The surface this antibody Fv covers is mostly helical, with some strand and loop, and belongs to a MarR family DNA-binding transcriptional regulator from Actinomycetota. All structures and binding effects here are computed; none is measured.

Target: MEAVADTLELLRRASLVVASIEDALAGTDLTVDRWRALACIESSPGCSMSDVIDALVIPSTSATRIVDFLVEIGAIFRTVSPRDRRRTTLRLSSHGQALLRDVEPTIVGAIGVKPQSVSPL

Starting Fv: VH: QVQLKESGPGLVAPSQSLSITCTVSGLSLSDIFTNWVRQPPGKGLEWLGMIGLFGRAYYNSTLKSRLSISKDNSKSQIFLKMNSLQTIDDARYYCVRNNFDEGVFDYWGQGTLVTVSA VL: QAVVTQESALTTSPGETVTLTCRSSTGAVEDGNLVNWVQEKPDHLFTGLIGATSPRAPGVPARFSGSLIGDKAALTITGAQTEDEAIYFCALLKLFRWVFGGGTKLTVL

Predicted structure:
């Protein structure tokens, strides 16, 4: 079926993009998913763990490991929400913001997308 | 009142190891990086490395093989160990705070002088 | 590896405005480099002036301001005073590693 073939090609192209980004991030503290989590938290300061899970489309255990690592290296803060004490909120530290800026040119170069270009996917 | 104080050996024989302790008082360590910086006599500053609250350390790439930074949060102490000292390692060694929010080197220790002599 | 370059020496007079610069060998200096400015006075008295490009550390006089100018970081002293005679270092953060510049000796005559 053409719909199945189109889906398989989409998955193949996505995998190639991930591999390119992983190669570009080699030698840094970031994996693709760690970078994606930083970007998510940057765009939504004060977001929750469930916001990260939803944005990255990953299991909650994976999100916990990623966020724990980013806290460990000092790239993000984890706090209790003032509005809901059962809710943990996430923010970038100054060093986390700097790390995200440091890797951005490398990622752009790896995927061949010029600034402000729309992603083909 | 935040204070950082370095304590080191003063004199070190060539090829031996240096151990310096930074004691931090008057502040929680939860939102800072503690940095080690040295200044050779009559020269500029050289960053050696830093360590965050949870123990991840980062090092000057040219010195990494000789350096180890660790901490004991219960004692508010940060440790610098440097191996295989030579006379080019003569310097005043400082521990310096850089906070997470502003990213500023806001508190400096007084420094401890280390001399490598034959 | 990145080399951070500063003027070796600058001379100014009381009341004048002076600008110190900080350049990176690896490209333009940006906010992500978390630019710091540090003052050294005798005897080994270090004071952090500026972090994250422009915010002043507590107690730092308003005549000190940090900015980005073109590809460089800049420390501007508006209305220099004789006590501002010192050595000034910049520092840049790259991939969680700091690099200090060589320092600028500022003389105020």
């Amino acid at each position: 079926m053409e719909a199945v073939a189109d889906t398989l090609e989409l998955l193949r192209r996505a995998s190639l993009v991930v591999a390119s980004i992983e190669d570009a991030l080699a030698g840094t503290d970031l994996t693709v998913d760690r970078w994606r989590a930083l970007a998510c938290i940057e765009s939504s300061p004060g977001c929750s763990m469930s916001d990260v899970i939803d944005a990255l489309v990953i299991p909650s255990t994976s999100a916990t490991r990623i966020v724990d690592f980013l806290v460990e290296i000092g790239a993000i803060f984890r706090t209790v929400s003032p509005r809901d004490r059962r809710r943990t909120t996430l923010r970038l530290s100054s060093h986390g913001q700097a790390l995200l800026r440091d890797v951005e040119p490398t990622i752009v170069g790896a995927i061949g997308v010029k600034p402000q270009s729309v992603s083909p996917l | 009142q935040v204070q950082l104080k370095e304590s080191g050996p003063g004199l070190v024989a060539p090829s031996q190891s240096l151990s310096i302790t930074c004691t931090v008082s008057g502040l929680s360590l939860s939102d800072i990086f503690t940095n080690w910086v040295r200044q050779p006599p009559g020269k500029g500053l050289e960053w050696l490395g830093m360590i965050g609250l949870f123990g991840r350390a980062y090092y000057n790439s040219t010195l990494k093989s000789r350096l180890s930074i660790s901490k004991d949060n219960s004692k508010s102490q940060i440790f610098l160990k440097m191996n295989s000292l030579q006379t080019i390692d003569d310097a005043r060694y400082y521990c310096v705070r850089n906070n997470f929010d502003e990213g500023v080197f806001d508190y400096w220790g007084q420094g401890t002088l280390v001399t490598v002599s034959a | 590896q990145a080399v951070v370059t500063q003027e070796s020496a600058l001379t100014t007079s009381p009341g004048e405005t002076v600008t110190l610069t900080c350049r990176s060998s690896t490209g333009a200096v940006e906010d992500g480099n978390l630019v710091n400015w540090v003052q050294e006075k005798p005897d080994h008295l270090f004071t952090g002036l500026i972090g994250a490009t422009s915010p002043r550390a507590p107690g730092v006089p308003a005549r000190f301001s940090g900015s980005l100018i073109g590809d460089k970081a800049a420390l501007t002293i508006t209305g220099a005073q004789t006590e501002d005679e010192a050595i000034y270092f910049c520092a840049l953060l790259k991939l969680f590693r700091w690099v200090f510049g060589g320092g600028t000796k500022l003389t105020v005559l």

Numbering runs sequentially along each chain rather than by an antibody scheme. Binder residues are marked HC (heavy chain) or LC (light chain); unmarked residues are the target's. The site offers hydrophobic side chains such as F69, I73 and L99, the polar pair S94 and H95, and charges including D29, E72, R91 and D102. Each round mutates the best design so far, the parent.

## Round 1

The mutations are HC D to Y at position 101, HC G to P at 103 and LC G to S at 32. The aspartate rests against F77; both glycines only graze the target.

This set is a predicted loss for binding. No reliable pose emerges, so contacts cannot explain why.

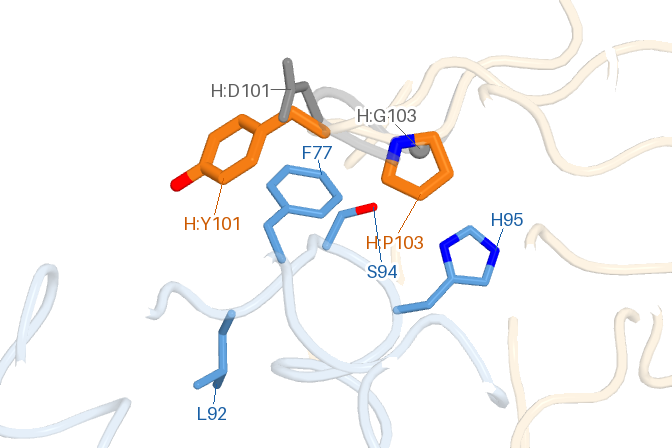
HC D to Y at 101 and G to P at 103, overlaid on the parent's pose near F77, S94 and H95, with old side chains gray, new ones orange and target residues blue. Each close-up shows one of several predicted models, with close polar atoms joined by dashes; the text counts only contacts that most of the models share.

## Round 2

HC F to Y at position 33 joins HC E to Y at 102 and LC K to S at 94. The phenylalanine contacts G74 and H95, while the glutamate brushes S94 and the lysine D102.

The modelled interaction suffers. The variant's placement is uncertain, leaving the cause open.

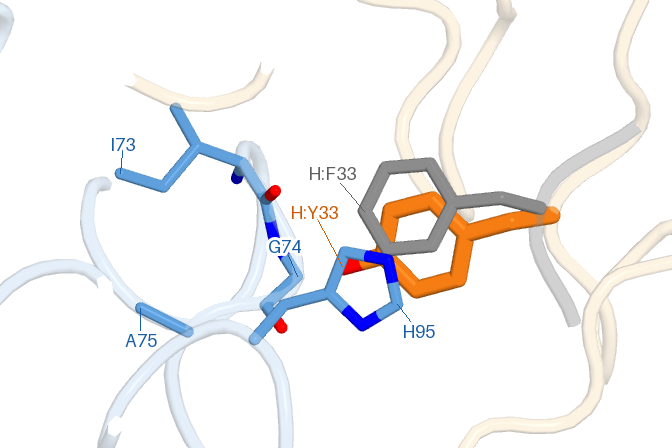
HC F to Y at 33, overlaid on the parent's pose near G74 and H95.

## Round 3

Next come HC N to K at position 99, LC L to N at 34 and LC L to A at 95. HC N99 skims S94 and H95, LC L34 lies against both, and LC L95 meets D102.

The variant is dropped, being predicted to bind worse. Its pose is unresolved, though losing both leucines may cost hydrophobic contact.

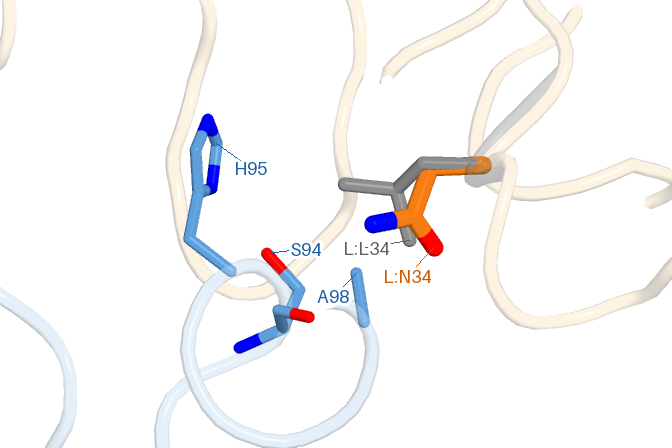
LC L to N at 34, overlaid on the parent's pose near S94, H95 and A98.

## Round 4

Three HC phenylalanines change: F to Y at position 33, F to S at 54 and F to N at 100. The first touches G74 and H95, the second V71 and E72, the third G74, F77 and S93.

Together they make computed binding weaker. Lost aromatic surface may matter, but there is no dependable pose to check.

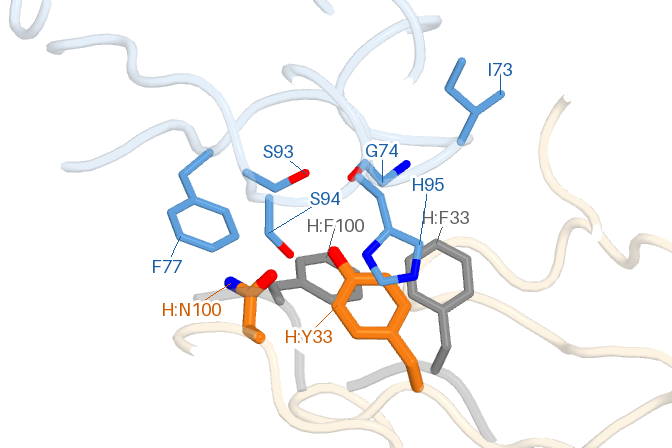
HC F to N at 100 and F to Y at 33, overlaid on the parent's pose near G74, F77 and H95.

## Round 5

This round combines HC E to S at position 102, LC L to H at 34 and LC F to Y at 96. The glutamate grazes S94, the leucine covers S94 and H95, and the phenylalanine meets A75, H95 and L99.

The prediction reads as a probable loss in affinity. New contacts are uncertain; perhaps the patch around H95 prefers nonpolar LC partners.

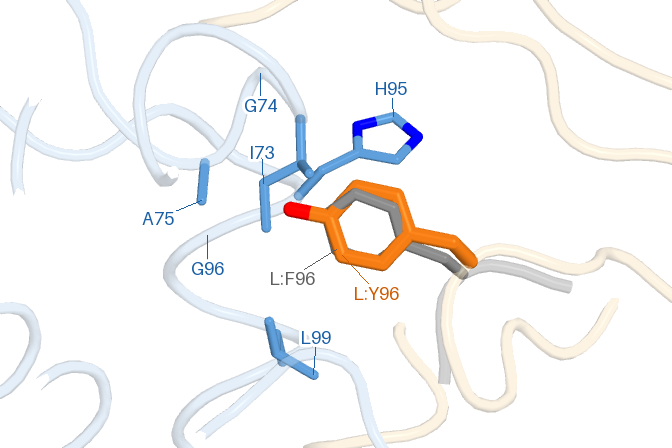
LC F to Y at 96, with A75, H95 and L99.

## Round 6

HC M to I at position 50 accompanies LC L to F at 34 and LC W to V at 98. All three old residues reach H95, the methionine and tryptophan only lightly.

According to the prediction, the binder becomes worse at holding the target. No clear pose results, but since all replacements are hydrophobic, shape may matter.

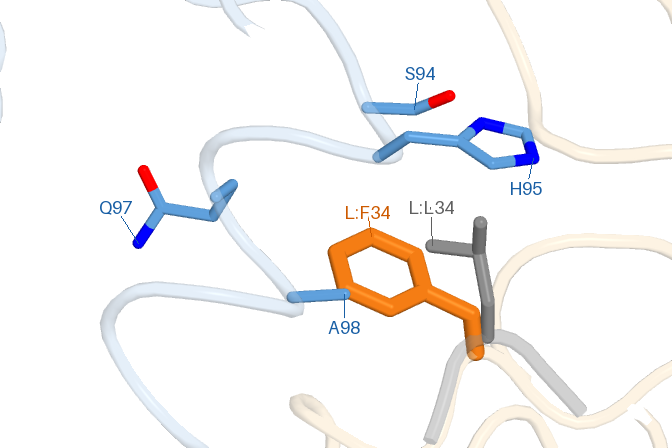
LC L to F at 34, overlaid on the parent's pose near S94, H95 and A98.

## Round 7

The mutations are HC R to Y at position 56, HC Y to I at 58 and LC G to S at 32. The arginine forms a salt bridge with D29 and lies against F69 and I73. HC Y58 hydrogen-bonds to D29, and the glycine skims A98, R101 and D102.

This set is a large predicted gain for binding and becomes the parent. HC Y56 hydrogen-bonds to D29 and covers F69, E72 and I73, while HC I58 contacts D29 and I73. The backbones of HC L53 and HC Y56 bond to E72, and LC S32 settles against A98 and R101. A ring and a branched hydrocarbon plausibly suit the hydrophobic patch, with the hydroxyl still satisfying D29, although no mutation can be credited alone.

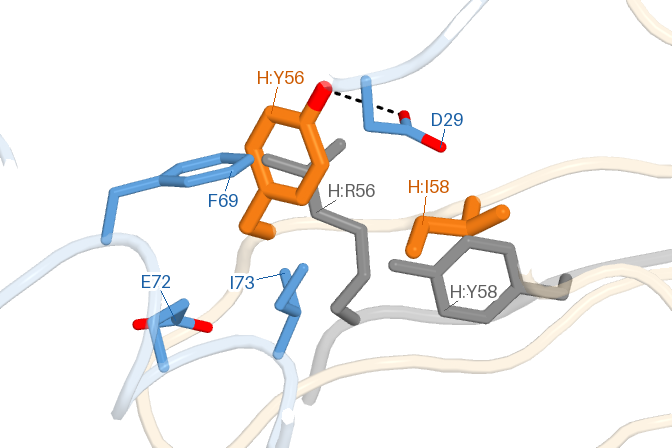
HC R to Y at 56 and Y to I at 58, with D29, F69, E72 and I73.

## Round 8

HC F to Y at position 33 returns with HC L to M at 53 and LC L to V at 93. The phenylalanine touches I73 and G74, HC L53 meets V71 and bonds through its backbone to E72, and LC L93 contacts H95.

The modelled interaction suffers badly. HC Y33 gains a hydrogen bond to the V71 backbone, but HC M53 loses the E72 bonds and LC V93 leaves H95. Those losses probably outweigh the new bond.

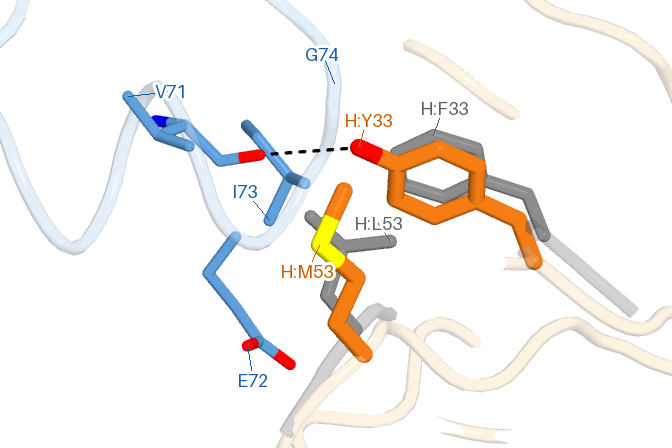
HC F to Y at 33 and L to M at 53, with V71, E72 and I73.

## Round 9

Next come HC L to R at position 53, LC S to V at 32 and LC L to Q at 34. HC L53 engages V71 and E72, the serine A98 and R101, and LC L34 the stretch of S94, H95 and A98.

This variant is dropped, with far worse predicted binding. No trustworthy pose is available; polar replacements may fit the leucines' sites poorly.

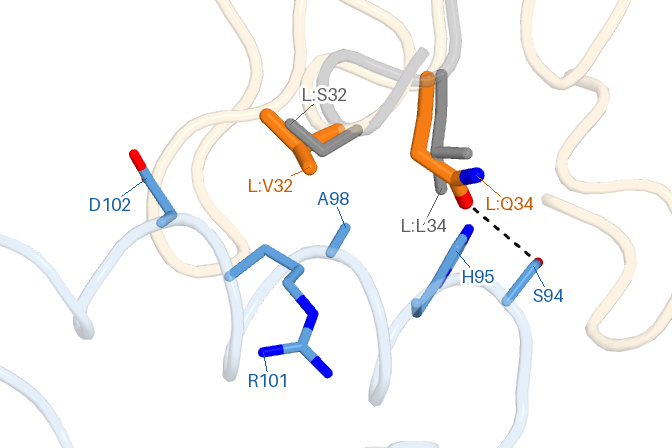
LC L to Q at 34 and S to V at 32, with S94, H95, A98 and R101.

## Round 10

This round combines HC N to D at position 99, HC F to Q at 100 and LC F to L at 96. The asparagine has no stable contact, HC F100 now rests on G74 and H95, and LC F96 touches I73, A75, H95 and L99.

The mutations make computed binding stronger, and all carry forward. HC Q100 keeps the packing and hydrogen-bonds to H95 and the I73 backbone, while its own backbone bonds to S93, S94 and H95. HC D101 and HC E102 gain bonds to S94. HC D99 only brushes H95, and LC L96 retains I73, H95 and L99. The polar network is the likeliest explanation, since an amide can donate and accept bonds that a phenyl ring cannot.

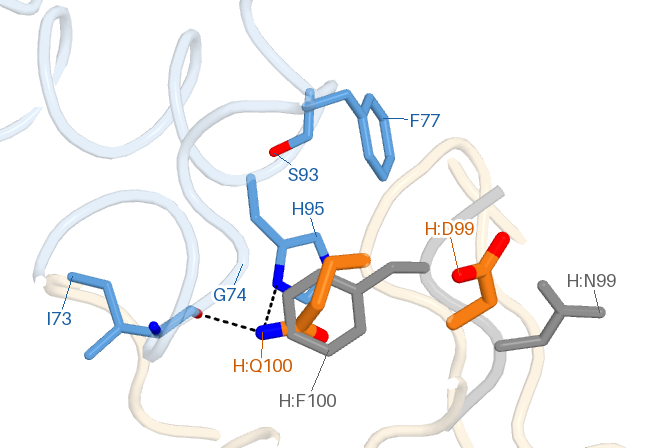
HC F to Q at 100 and N to D at 99, with I73, G74, S93 and H95.

## Round 11

HC G to N at position 55 joins HC D to K at 101 and LC R to S at 97. The glycine backbone bonds to E72; the aspartate forms a salt bridge with R91, and the arginine another with D29.

The prediction points to a probable large loss in affinity. HC N55 keeps its backbone bond, but both salt bridges vanish and HC Q100 loses some bonds. Lysine may also be repelled by R91.

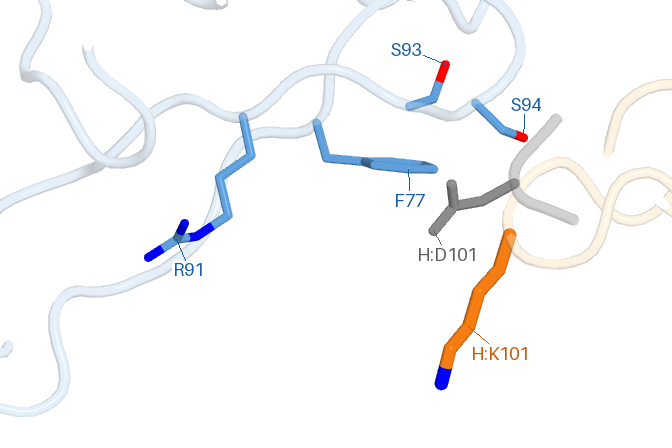
HC D to K at 101, with F77, R91, S93 and S94.

## Round 12

The mutations are HC Y to R at position 56, LC L to K at 96 and LC R to Y at 97. HC Y56 and LC R97 both engage D29, while the leucine sits against I73, H95 and L99.

According to the prediction, the binder becomes much worse at holding the target. The pose is unsettled, but burying lysine beside I73 and L99 could be costly.

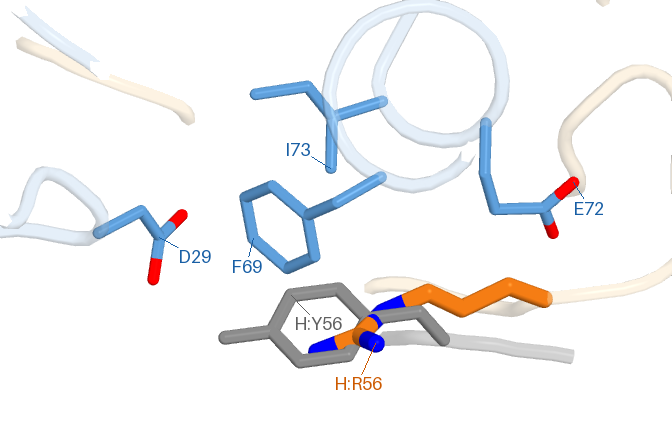
HC Y to R at 56, with D29, F69, E72 and I73.

## Round 13

The HC takes G to K at position 52, F to Y at 54 and G to S at 55. HC G52 grazes E72, and the other two bond to it through their backbones.

This set is a large predicted loss for binding. All three new residues merely skim E72, and HC L53 loses its bond to that residue's backbone. The loop may need glycine's compactness or flexibility, though asparagine at HC 55 keeps its bond in round 11.

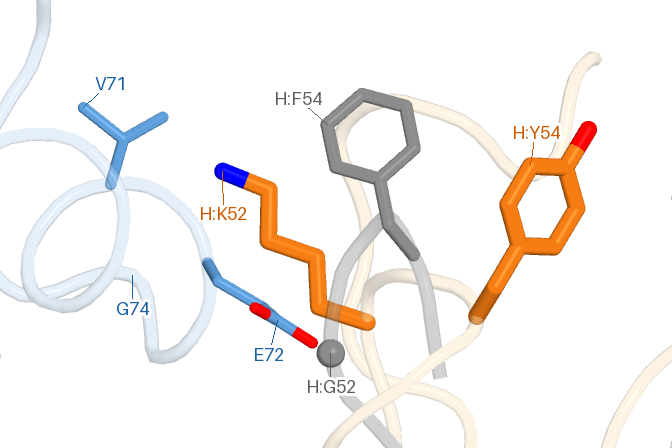
HC G to K at 52 and F to Y at 54, with V71, E72 and G74.

## Round 14

HC Y to L at position 56 accompanies HC D to N at 99 and LC S to R at 32. The tyrosine spans D29, F69, E72 and I73, the aspartate brushes H95, and the serine meets A98 and R101.

The modelled interaction suffers. LC R32 adds a salt bridge with D102 and a bond to the R101 backbone, but HC L56 loses D29 and I73, and HC Q100 its bond to I73. The additions apparently cannot compensate.

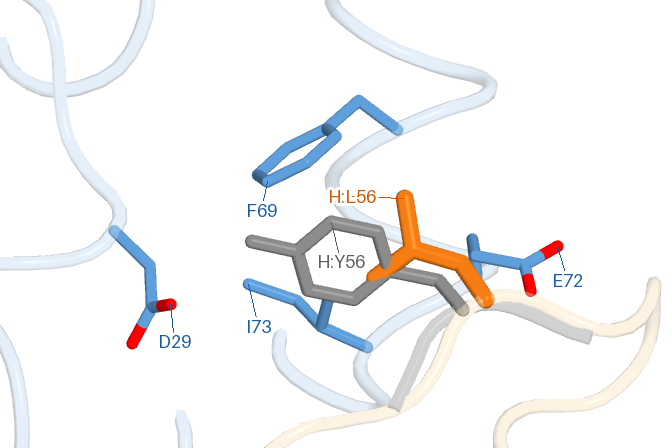
HC Y to L at 56, with D29, F69, E72 and I73.

## Round 15

This round combines HC Y to S at position 56, HC D to L at 101 and LC K to H at 94. The tyrosine reaches D29, F69, E72 and I73, the aspartate pairs with R91, and the lysine touches D102.

The variant is dropped, as it is expected to bind worse. HC S56 holds only E72, and HC L101 keeps F77 but loses R91. A new hydrogen bond from LC H94 to D102 seems insufficient to offset this.

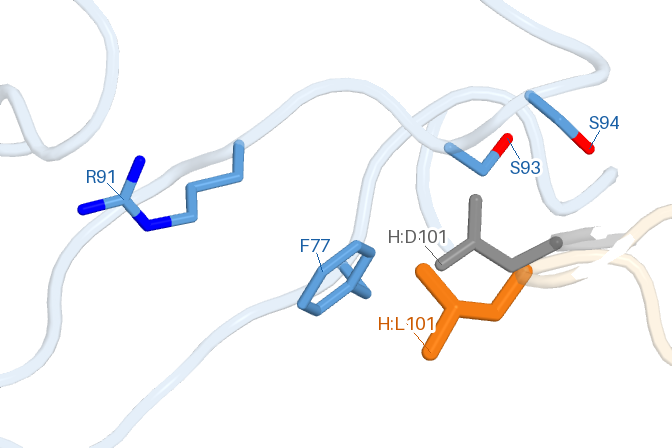
HC D to L at 101, with F77, R91, S93 and S94.

## What the target wants

The best design comes from round 10, includes the round 7 mutations, and is predicted to bind far better than the start.

Final Fv: VH: QVQLKESGPGLVAPSQSLSITCTVSGLSLSDIFTNWVRQPPGKGLEWLGMIGLFGYAIYNSTLKSRLSISKDNSKSQIFLKMNSLQTIDDARYYCVRNDQDEGVFDYWGQGTLVTVSA VL: QAVVTQESALTTSPGETVTLTCRSSTGAVEDSNLVNWVQEKPDHLFTGLIGATSPRAPGVPARFSGSLIGDKAALTITGAQTEDEAIYFCALLKLLRWVFGGGTKLTVL

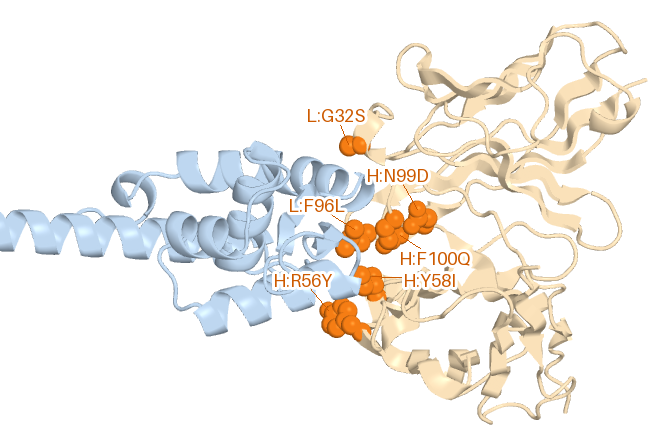
The final complex, with the target pale blue, the binder pale orange and side chains that differ from the start as orange spheres.

Because mutations come in groups, preferences at single positions are inferences. The predictions favor tyrosine at HC 56 and isoleucine at HC 58 over D29 and I73, with the backbone of HC 53 to 56 holding E72. They favor glutamine at HC 100 for hydrogen bonds around H95, flanked by leucines at LC 34, 93 and 96, and complementary charges: HC D101 for R91 and LC R97 for D29.

They disfavor reshaping the loop at E72, removing those salt bridges, putting polar residues at LC 34 or 96, and trading contacts at D29 and I73 for new bonds to D102.